Q: The target is the bacterial toxin HicA, with the sequence: MHVVARIDKTVAAMRNAPQNISYNDLHSVCVHFFGEPRQSGTSHAVFKTPWPGDPRVNIQKSKGGKAKPYQVRQVLKAIDKLNEEQT
The starting minibinder is: QPKISRSDFKRALRELAEQALEAFHAILAANAGSGISDEDIIDETMEKFVEMIQKFHAQNAGKIPEDYYDYIPKHLDEFEALLEQKLAKASQ

This is the structural model for those sequences.
Amino acid sequence: MHVVARIDKTVAAMRNAPQNISYNDLHSVCVHFFGEPRQSGTSHAVFKTPWPGDPRVNIQKSKGGKAKPYQVRQVLKAIDKLNEEQT
Amino acid sequence: QPKISRSDFKRALRELAEQALEAFHAILAANAGSGISDEDIIDETMEKFVEMIQKFHAQNAGKIPEDYYDYIPKHLDEFEALLEQKLAKASQ
Repeated sequence: MHVVARIDKTVAAMRNAPQNISYNDLHSVCVHFFGEPRQSGTSHAVFKTPWPGDPRVNIQKSKGGKAKPYQVRQVLKAIDKLNEEQT
Repeated sequence: QPKISRSDFKRALRELAEQALEAFHAILAANAGSGISDEDIIDETMEKFVEMIQKFHAQNAGKIPEDYYDYIPKHLDEFEALLEQKLAKASQ
């Protein structure tokens, strides 16, 4: 499966069931759309966006290697905003 | 065109956390007896806290130095831990 096709499949899964998304899959999606993260001294990975605010795309691993559902939803909002600004 | 000071930004984050705690209590009250999990209560509350921070940044566009974003992860962790503590005490 091509990298872009896997990213699209993961984004679709994020929309369908944000509670079932692995941290590693979410991280790969964020790298694809926003580039390499700024590594803090914590468990957080922080990604820059082309707009100011609010908070930036911020993700962290939770129990069982899962992403936090609210962070999955926040990433989706950032992707949607990125697509709107590119049109 | 003055930037917000570090102390004012940190105080603003604390004030937003206080508002998010009010939202936490409202979520608890609205879901009393519903069987909602502690994890789902925390998740809904954290989403509101992030939304409050987003609104603050939008209202202050251009006034917040780039390196202030490093404060947000720690405040999110601290607030989430506070919610976990409050829910754990409520079950005792």
All structures and binding effects here come from computational prediction, not laboratory measurement.

The first design changes binder Met46 to Ile and Gln54 to Lys, both in helix 2. Met46 rests on target Tyr70, while Gln54 touches target Asp54 and Pro55 and hydrogen-bonds to Gln74. Would you keep it or drop it?

A: Drop it; predicted binding suffers. Ile46 still meets target Tyr70, but Lys54 retains only target Asp54. The binder shifts and its Asp43 leaves target Pro69 and Tyr70, a plausible cost of either substitution.

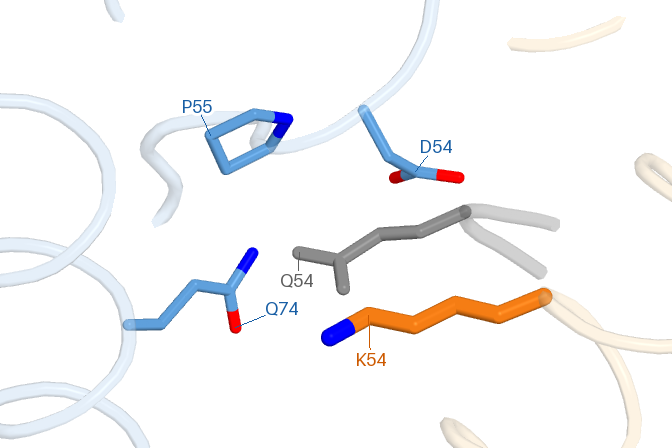
Binder Gln54 to Lys near target Asp54, Pro55 and Gln74, with the old side chain gray, the new one orange and target residues blue. Only one of the repeated predictions is pictured each time, with dashes for its possible hydrogen bonds; some don't hold up in repeat predictions, and the text doesn't count them.

Q: In binder helix 3, Glu66 to Met comes with Ile72 to Leu. Glu66 forms salt bridges with target Arg38 and Arg56; Ile72 has no steady contact. Does this weaken or strengthen the association?

A: Neither, in the prediction, so the baseline stays. Met66 lies against target Pro55 and its backbone hydrogen-bonds to Arg56, perhaps offsetting the lost bridges. Leu72 makes no lasting contact.

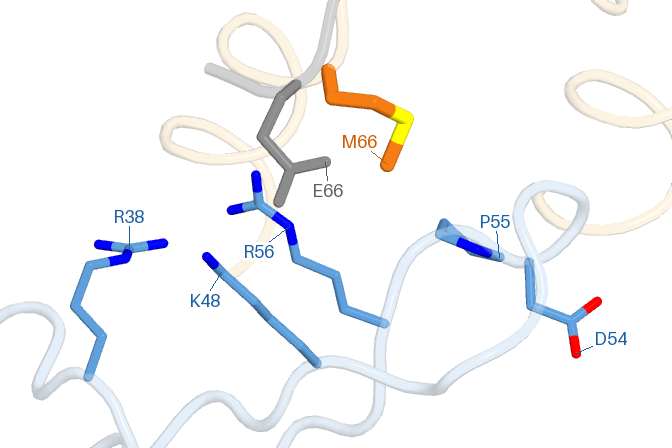
Binder Glu66 to Met near target Arg38, Pro55 and Arg56.

Q: Binder Glu47 touches target Tyr70 and pairs with Arg73; binder Tyr69 contacts target Gly53 and Arg56. Do Glu47 to Lys and Tyr69 to Leu strengthen binding?

A: No, predicted binding gets much weaker. Both new side chains only graze the target. Lysine puts a positive charge near target Arg73, and leucine cannot supply tyrosine's hydrogen bond to the target Gly53 backbone; both may matter.

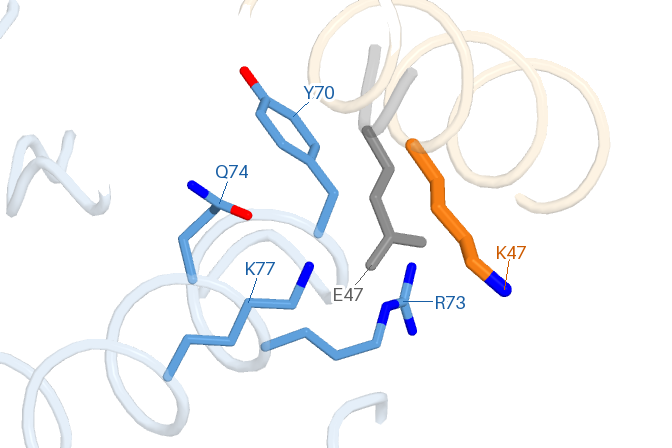
Binder Glu47 to Lys near target Tyr70, Arg73 and Lys77.

Q: Binder Asp43 sits against target Pro69 and Tyr70, hydrogen-bonds to the Tyr70 backbone and, like binder Glu47, pairs with target Arg73. What is expected of Asp43 to Glu with Glu47 to Asp?

A: Binding is likely to be severely impaired relative to the baseline. Both acids still pair with target Arg73, but both lose Tyr70 and the binder moves. Side-chain length apparently matters as well as charge.

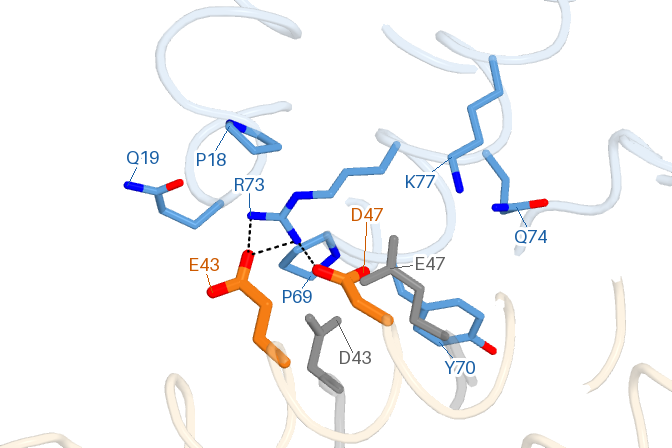
Binder Asp43 to Glu and Glu47 to Asp near target Pro69, Tyr70 and Arg73.

Q: Binder Asp77 hydrogen-bonds to target His44 and Gln60. How does predicted affinity change with Asp77 to Ser plus Asp43 to Tyr, at the contact with target Tyr70 and Arg73?

A: It falls sharply, and no reliable binding arrangement emerges. Removing an anchoring acid from each of two helices may be the cause.

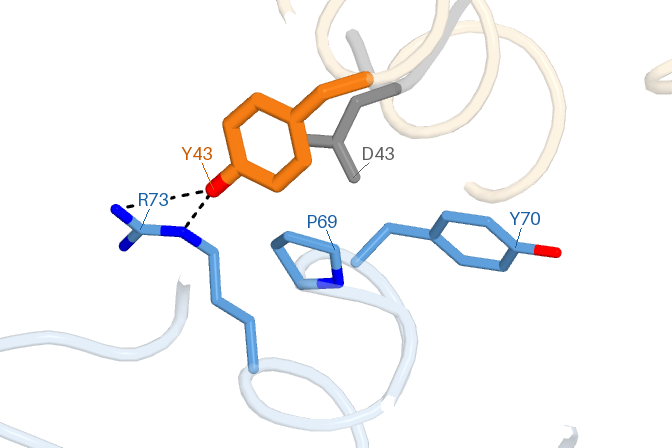
Binder Asp43 to Tyr near target Pro69, Tyr70 and Arg73.

Q: Binder Gln54, which bonds to target Gln74, becomes Val, and binder Glu80, paired with target Lys68, becomes Asp. Keep or drop?

A: Drop it; modelled binding suffers. Asp80 preserves its salt bridge, but Val54 touches only target Pro55, and binder Pro73 and Asp77 stop packing against target His44. Those losses together may explain it.

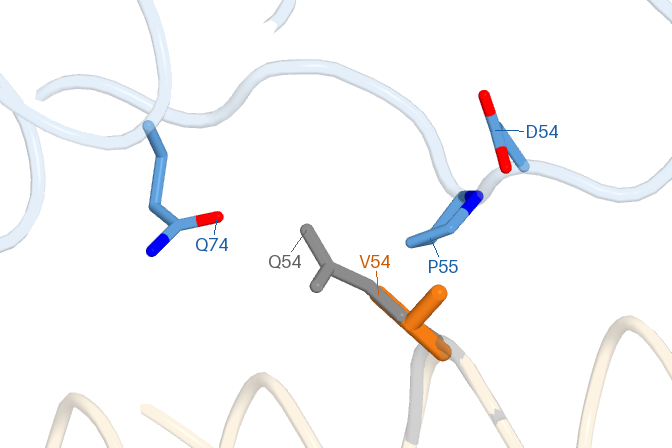
Binder Gln54 to Val near target Asp54, Pro55 and Gln74.

Q: Does binder Glu80 to Asp, opposite target Lys68, weaken or strengthen the association when combined with Glu47 to Val, at target Tyr70 and Arg73?

A: The pair weakens it greatly in the prediction. Asp80 holds its bridge, but Val47 hardly reaches target Tyr70, and the binder shifts. Losing the acid beside target Arg73 is the likelier cause.

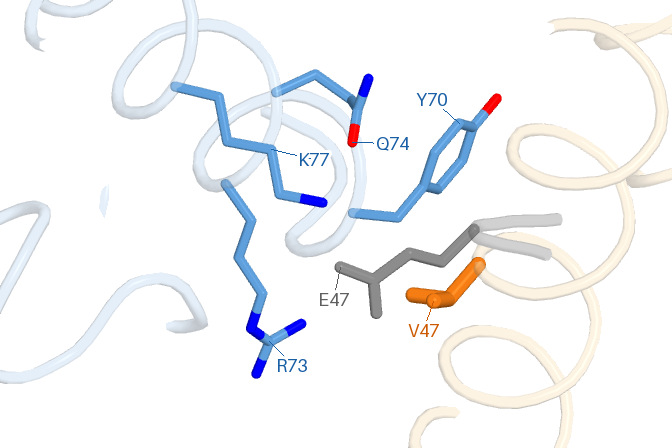
Binder Glu47 to Val near target Tyr70 and Arg73.

Q: Binder Pro73 touches only target His44, and binder Glu66 bridges to target Arg38 and Arg56. Do Pro73 to Phe and Glu66 to Asp strengthen binding?

A: Yes, predicted binding strengthens, and this becomes the baseline. Phe73 spreads across target Ser40, His44, Val46 and Asn58, while Asp66 has no steady contact here. The ring's broad coverage of these strands probably helps, though neither substitution is tested alone.

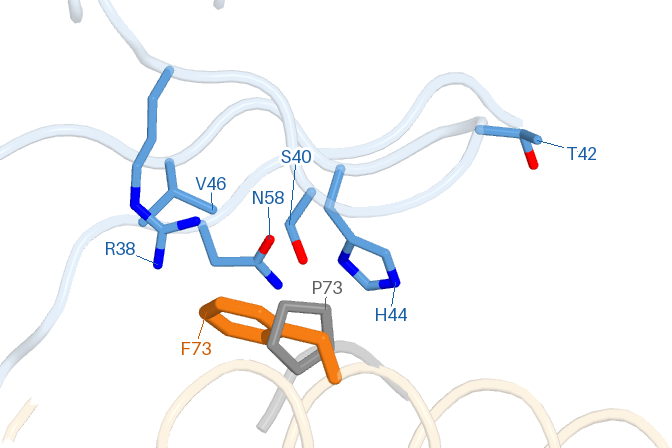
Binder Pro73 to Phe near target Ser40, His44, Val46 and Asn58.

Q: What is the expected outcome of binder Glu47 to Arg with Glu80 to Asp, changing the partners of target Arg73 and Lys68 respectively?

A: Likely far weaker than the baseline, with no dependable placement of the binder. Repulsion from target Arg73 is plausible, though the earlier neutral and shorter replacements suggest that losing glutamate itself matters.

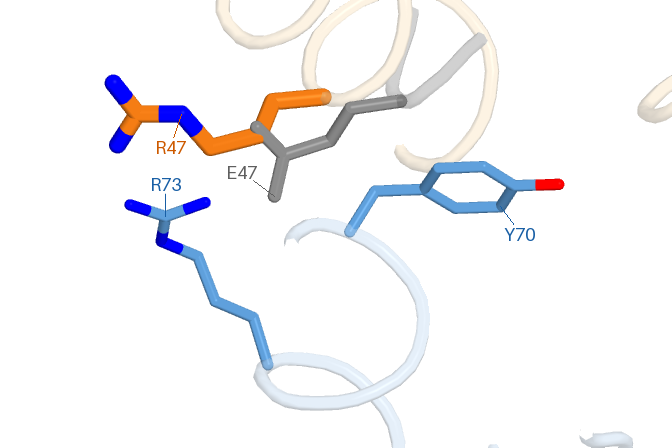
Binder Glu47 to Arg near target Tyr70 and Arg73.

Q: Binder Glu15, in helix 1, has no steady contact, and binder Leu76 brushes target Asn58. What do Glu15 to Pro and Leu76 to Lys do to predicted affinity?

A: It holds about steady, leaving the baseline unchanged. Pro15 remains off the interface and Lys76 just skims target Asn58, so presumably little is at stake.

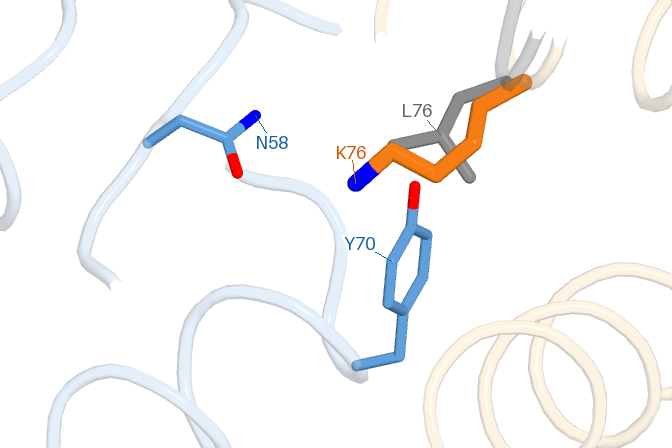
Binder Leu76 to Lys near target Asn58 and Tyr70.

Q: Binder Glu39 lacks a steady contact, while Phe73 covers the target's strands. Would you keep Glu39 to Asp with Phe73 to Tyr?

A: Either way; predicted binding scarcely shifts, so the baseline stands. Asp39 grazes target Lys63. Tyr73 loses target Ser40 but keeps His44, Val46 and Asn58, suggesting that either aromatic ring fits.

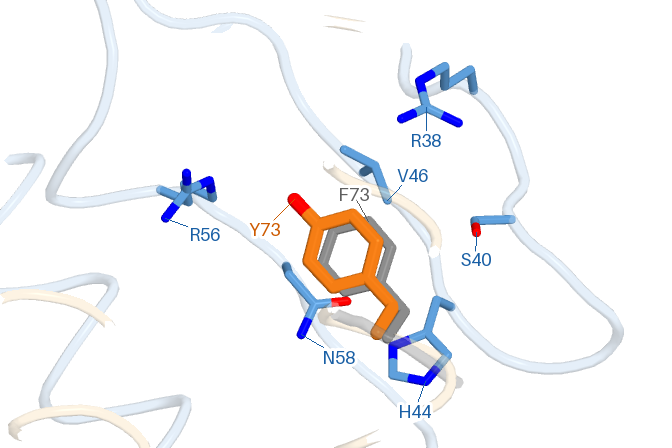
Binder Phe73 to Tyr near target Ser40, His44, Val46 and Asn58.

Q: Binder Asp43 to Tyr now accompanies Asp77 to Gln, replacing the acids at target Arg73 and His44. Is the association weaker or stronger?

A: Much weaker, as computed, with no trustworthy pose. Glutamine can still hydrogen-bond, yet fares as serine did. Bulky, uncharged Tyr43 is the shared suspect, but position 77 may contribute.

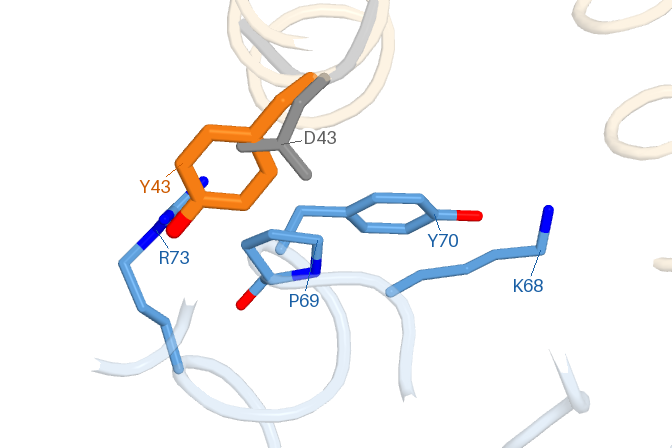
Binder Asp43 to Tyr, laid onto the baseline's pose, near target Pro69, Tyr70 and Arg73.

Q: Binder Met46 rests on target Tyr70, and binder Glu51 now barely reaches target Lys77. Do Met46 to His and Glu51 to Gln strengthen binding?

A: No, modelled binding gets far weaker. His46 touches target Lys68 and hydrogen-bonds to Tyr70, while Gln51 has no steady partner. Binder Asp43 loses target Pro69 and Tyr70, as it did alongside Ile46, suggesting that methionine helps seat this helix.

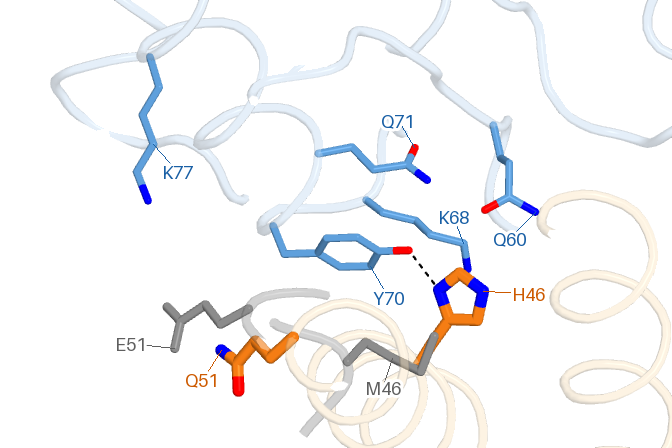
Binder Met46 to His and Glu51 to Gln near target Lys68, Tyr70 and Lys77.

Q: In binder helix 2, His57 hydrogen-bonds to target Arg56 and Ala58 makes no steady contact. What is expected of His57 to Ala with Ala58 to Ile?

A: Binding is likely improved, and this becomes the baseline. Both new residues nestle against target Pro55, whose nonpolar ring plausibly suits them. Binder Glu47 and Glu51 also gain bridges to target Lys77, although binder Gln54 loses its bond to target Gln74.

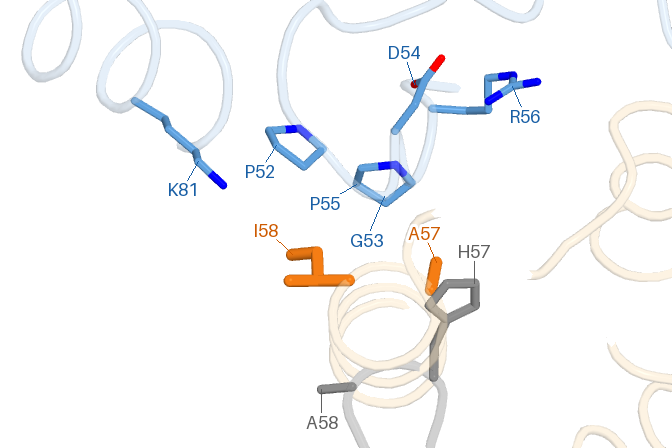
Binder His57 to Ala and Ala58 to Ile near target Pro55 and Arg56.

Q: Binder loop residue Ala61 touches target Pro52; binder Asp70 pairs with target Arg38 and hydrogen-bonds to Ser40. How do Ala61 to Ser and Asp70 to Ala change predicted affinity?

A: It falls. Neither replacement holds a contact, and binder Tyr69 loses its bonds to the backbone of target Gly53 and Asp54. The missing acid and a loosened grip on that loop could both contribute.

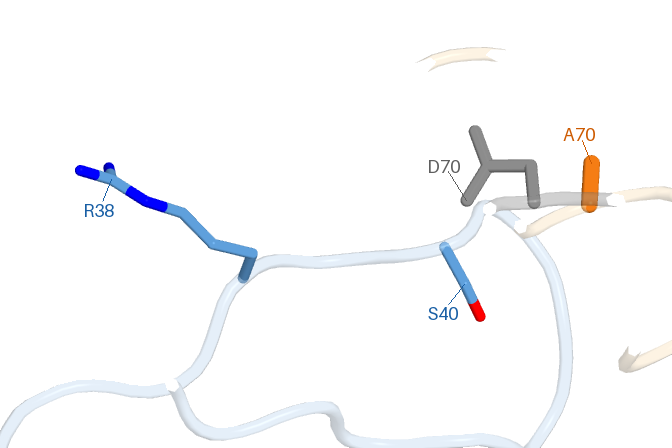
Binder Asp70 to Ala near target Arg38 and Ser40.

Q: Keep or drop binder Met46 to Lys with Leu76 to Glu, where the old residues rest on target Tyr70 and brush Asn58 respectively?

A: Drop it; predicted binding suffers badly. Glu76 touches target His44. Lys46 keeps target Tyr70 and bonds to Gln60, but approaches the positive Lys68, which probably repels it. The binder shifts, and its Asp43 again leaves target Tyr70.

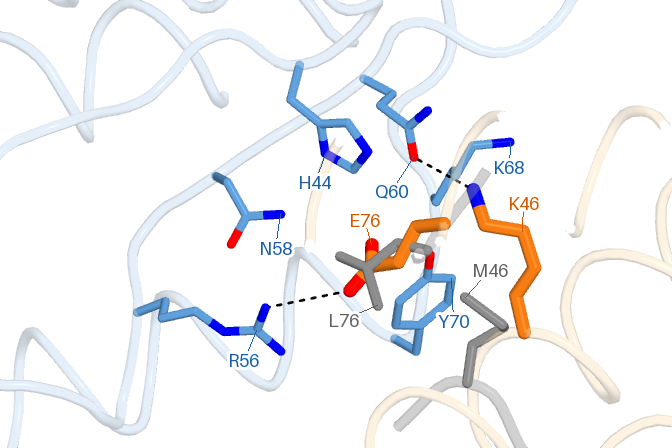
Binder Met46 to Lys and Leu76 to Glu near target His44, Gln60, Lys68 and Tyr70.

Q: In this baseline, binder Asp66 pairs with target Arg56, and binder Tyr69 lies against that arginine while bonding to the nearby backbone. Do Asp66 to Ala and Tyr69 to Lys weaken or strengthen the association?

A: They weaken it, by prediction. Ala66 has no steady contact. Lys69 gains a salt bridge with target Asp54 but sits near Arg56; that repulsion and the lost backbone bonds may outweigh the gain.

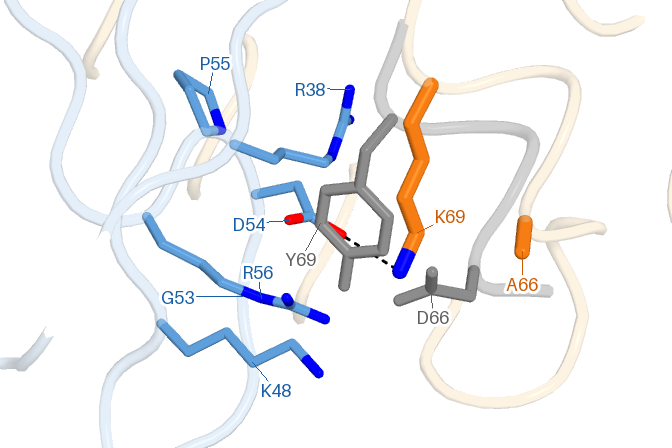
Binder Tyr69 to Lys and Asp66 to Ala near target Gly53, Asp54 and Arg56.

Q: Binder Glu51 pairs with target Lys77, and binder Ala61 touches target Pro52. Do Glu51 to Asp and Ala61 to Leu strengthen binding?

A: No, predicted binding stays about the same, and the baseline remains. Asp51 keeps the bridge and adds a hydrogen bond to target Gln74, while Leu61 still meets target Pro52. Both seem to fill the same roles as before.

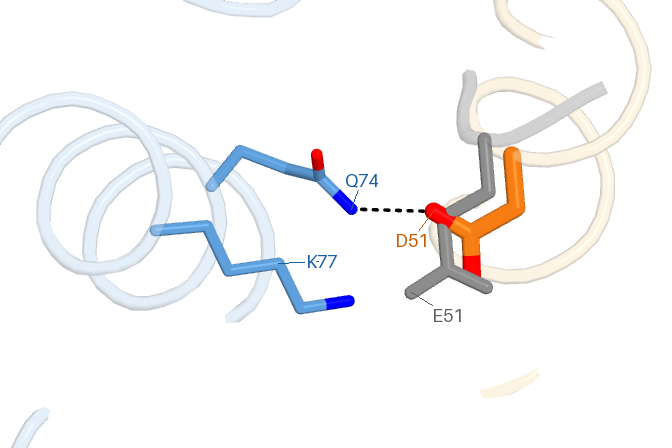
Binder Glu51 to Asp near target Gln74 and Lys77.

Q: Which design is best overall?

A: The one carrying His57 to Ala, Ala58 to Ile, Glu66 to Asp and Pro73 to Phe. It is predicted to bind better than the start, with a confidently modelled interface.
Its sequence is: QPKISRSDFKRALRELAEQALEAFHAILAANAGSGISDEDIIDETMEKFVEMIQKFAIQNAGKIPDDYYDYIFKHLDEFEALLEQKLAKASQ

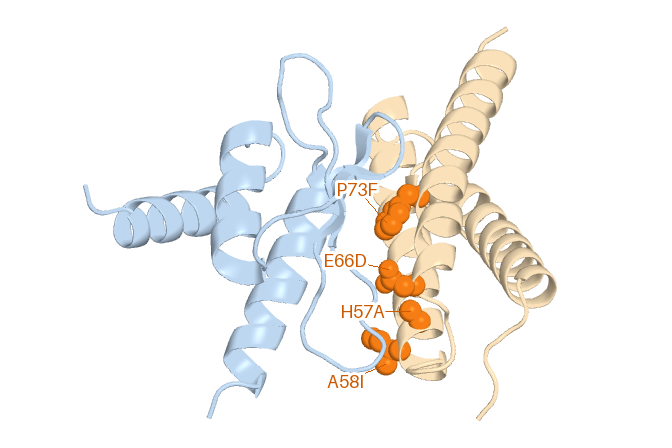
The final complex, with the target pale blue, the binder pale orange and side chains that differ from the start as orange spheres.

Q: What does HicA want from a binder?

A: The predictions favor acids of the right length facing its positive charges, combined with nonpolar packing, though every inference rests on paired substitutions. In binder helix 2, Asp43, Met46 and Glu47 grip target Tyr70, with both acids meeting Arg73. Small or branched nonpolar residues at binder 57 and 58 suit target Pro55.

In helix 3, the predictions favor Phe or Tyr at binder 73 over target His44, Val46 and Asn58. They also support keeping binder Tyr69 at the target's Gly53 loop, Asp70 by target Arg38, and Asp77 by target His44 and Gln60. Binder 51 accepts either acid, 61 accepts Ala or Leu, and 66 tolerates some variation.

They disfavor replacing binder Asp43, Met46 or Glu47, even conservatively, putting Lys or Val at binder 54, and placing positive charges beside target Arg56, Lys68 or Arg73.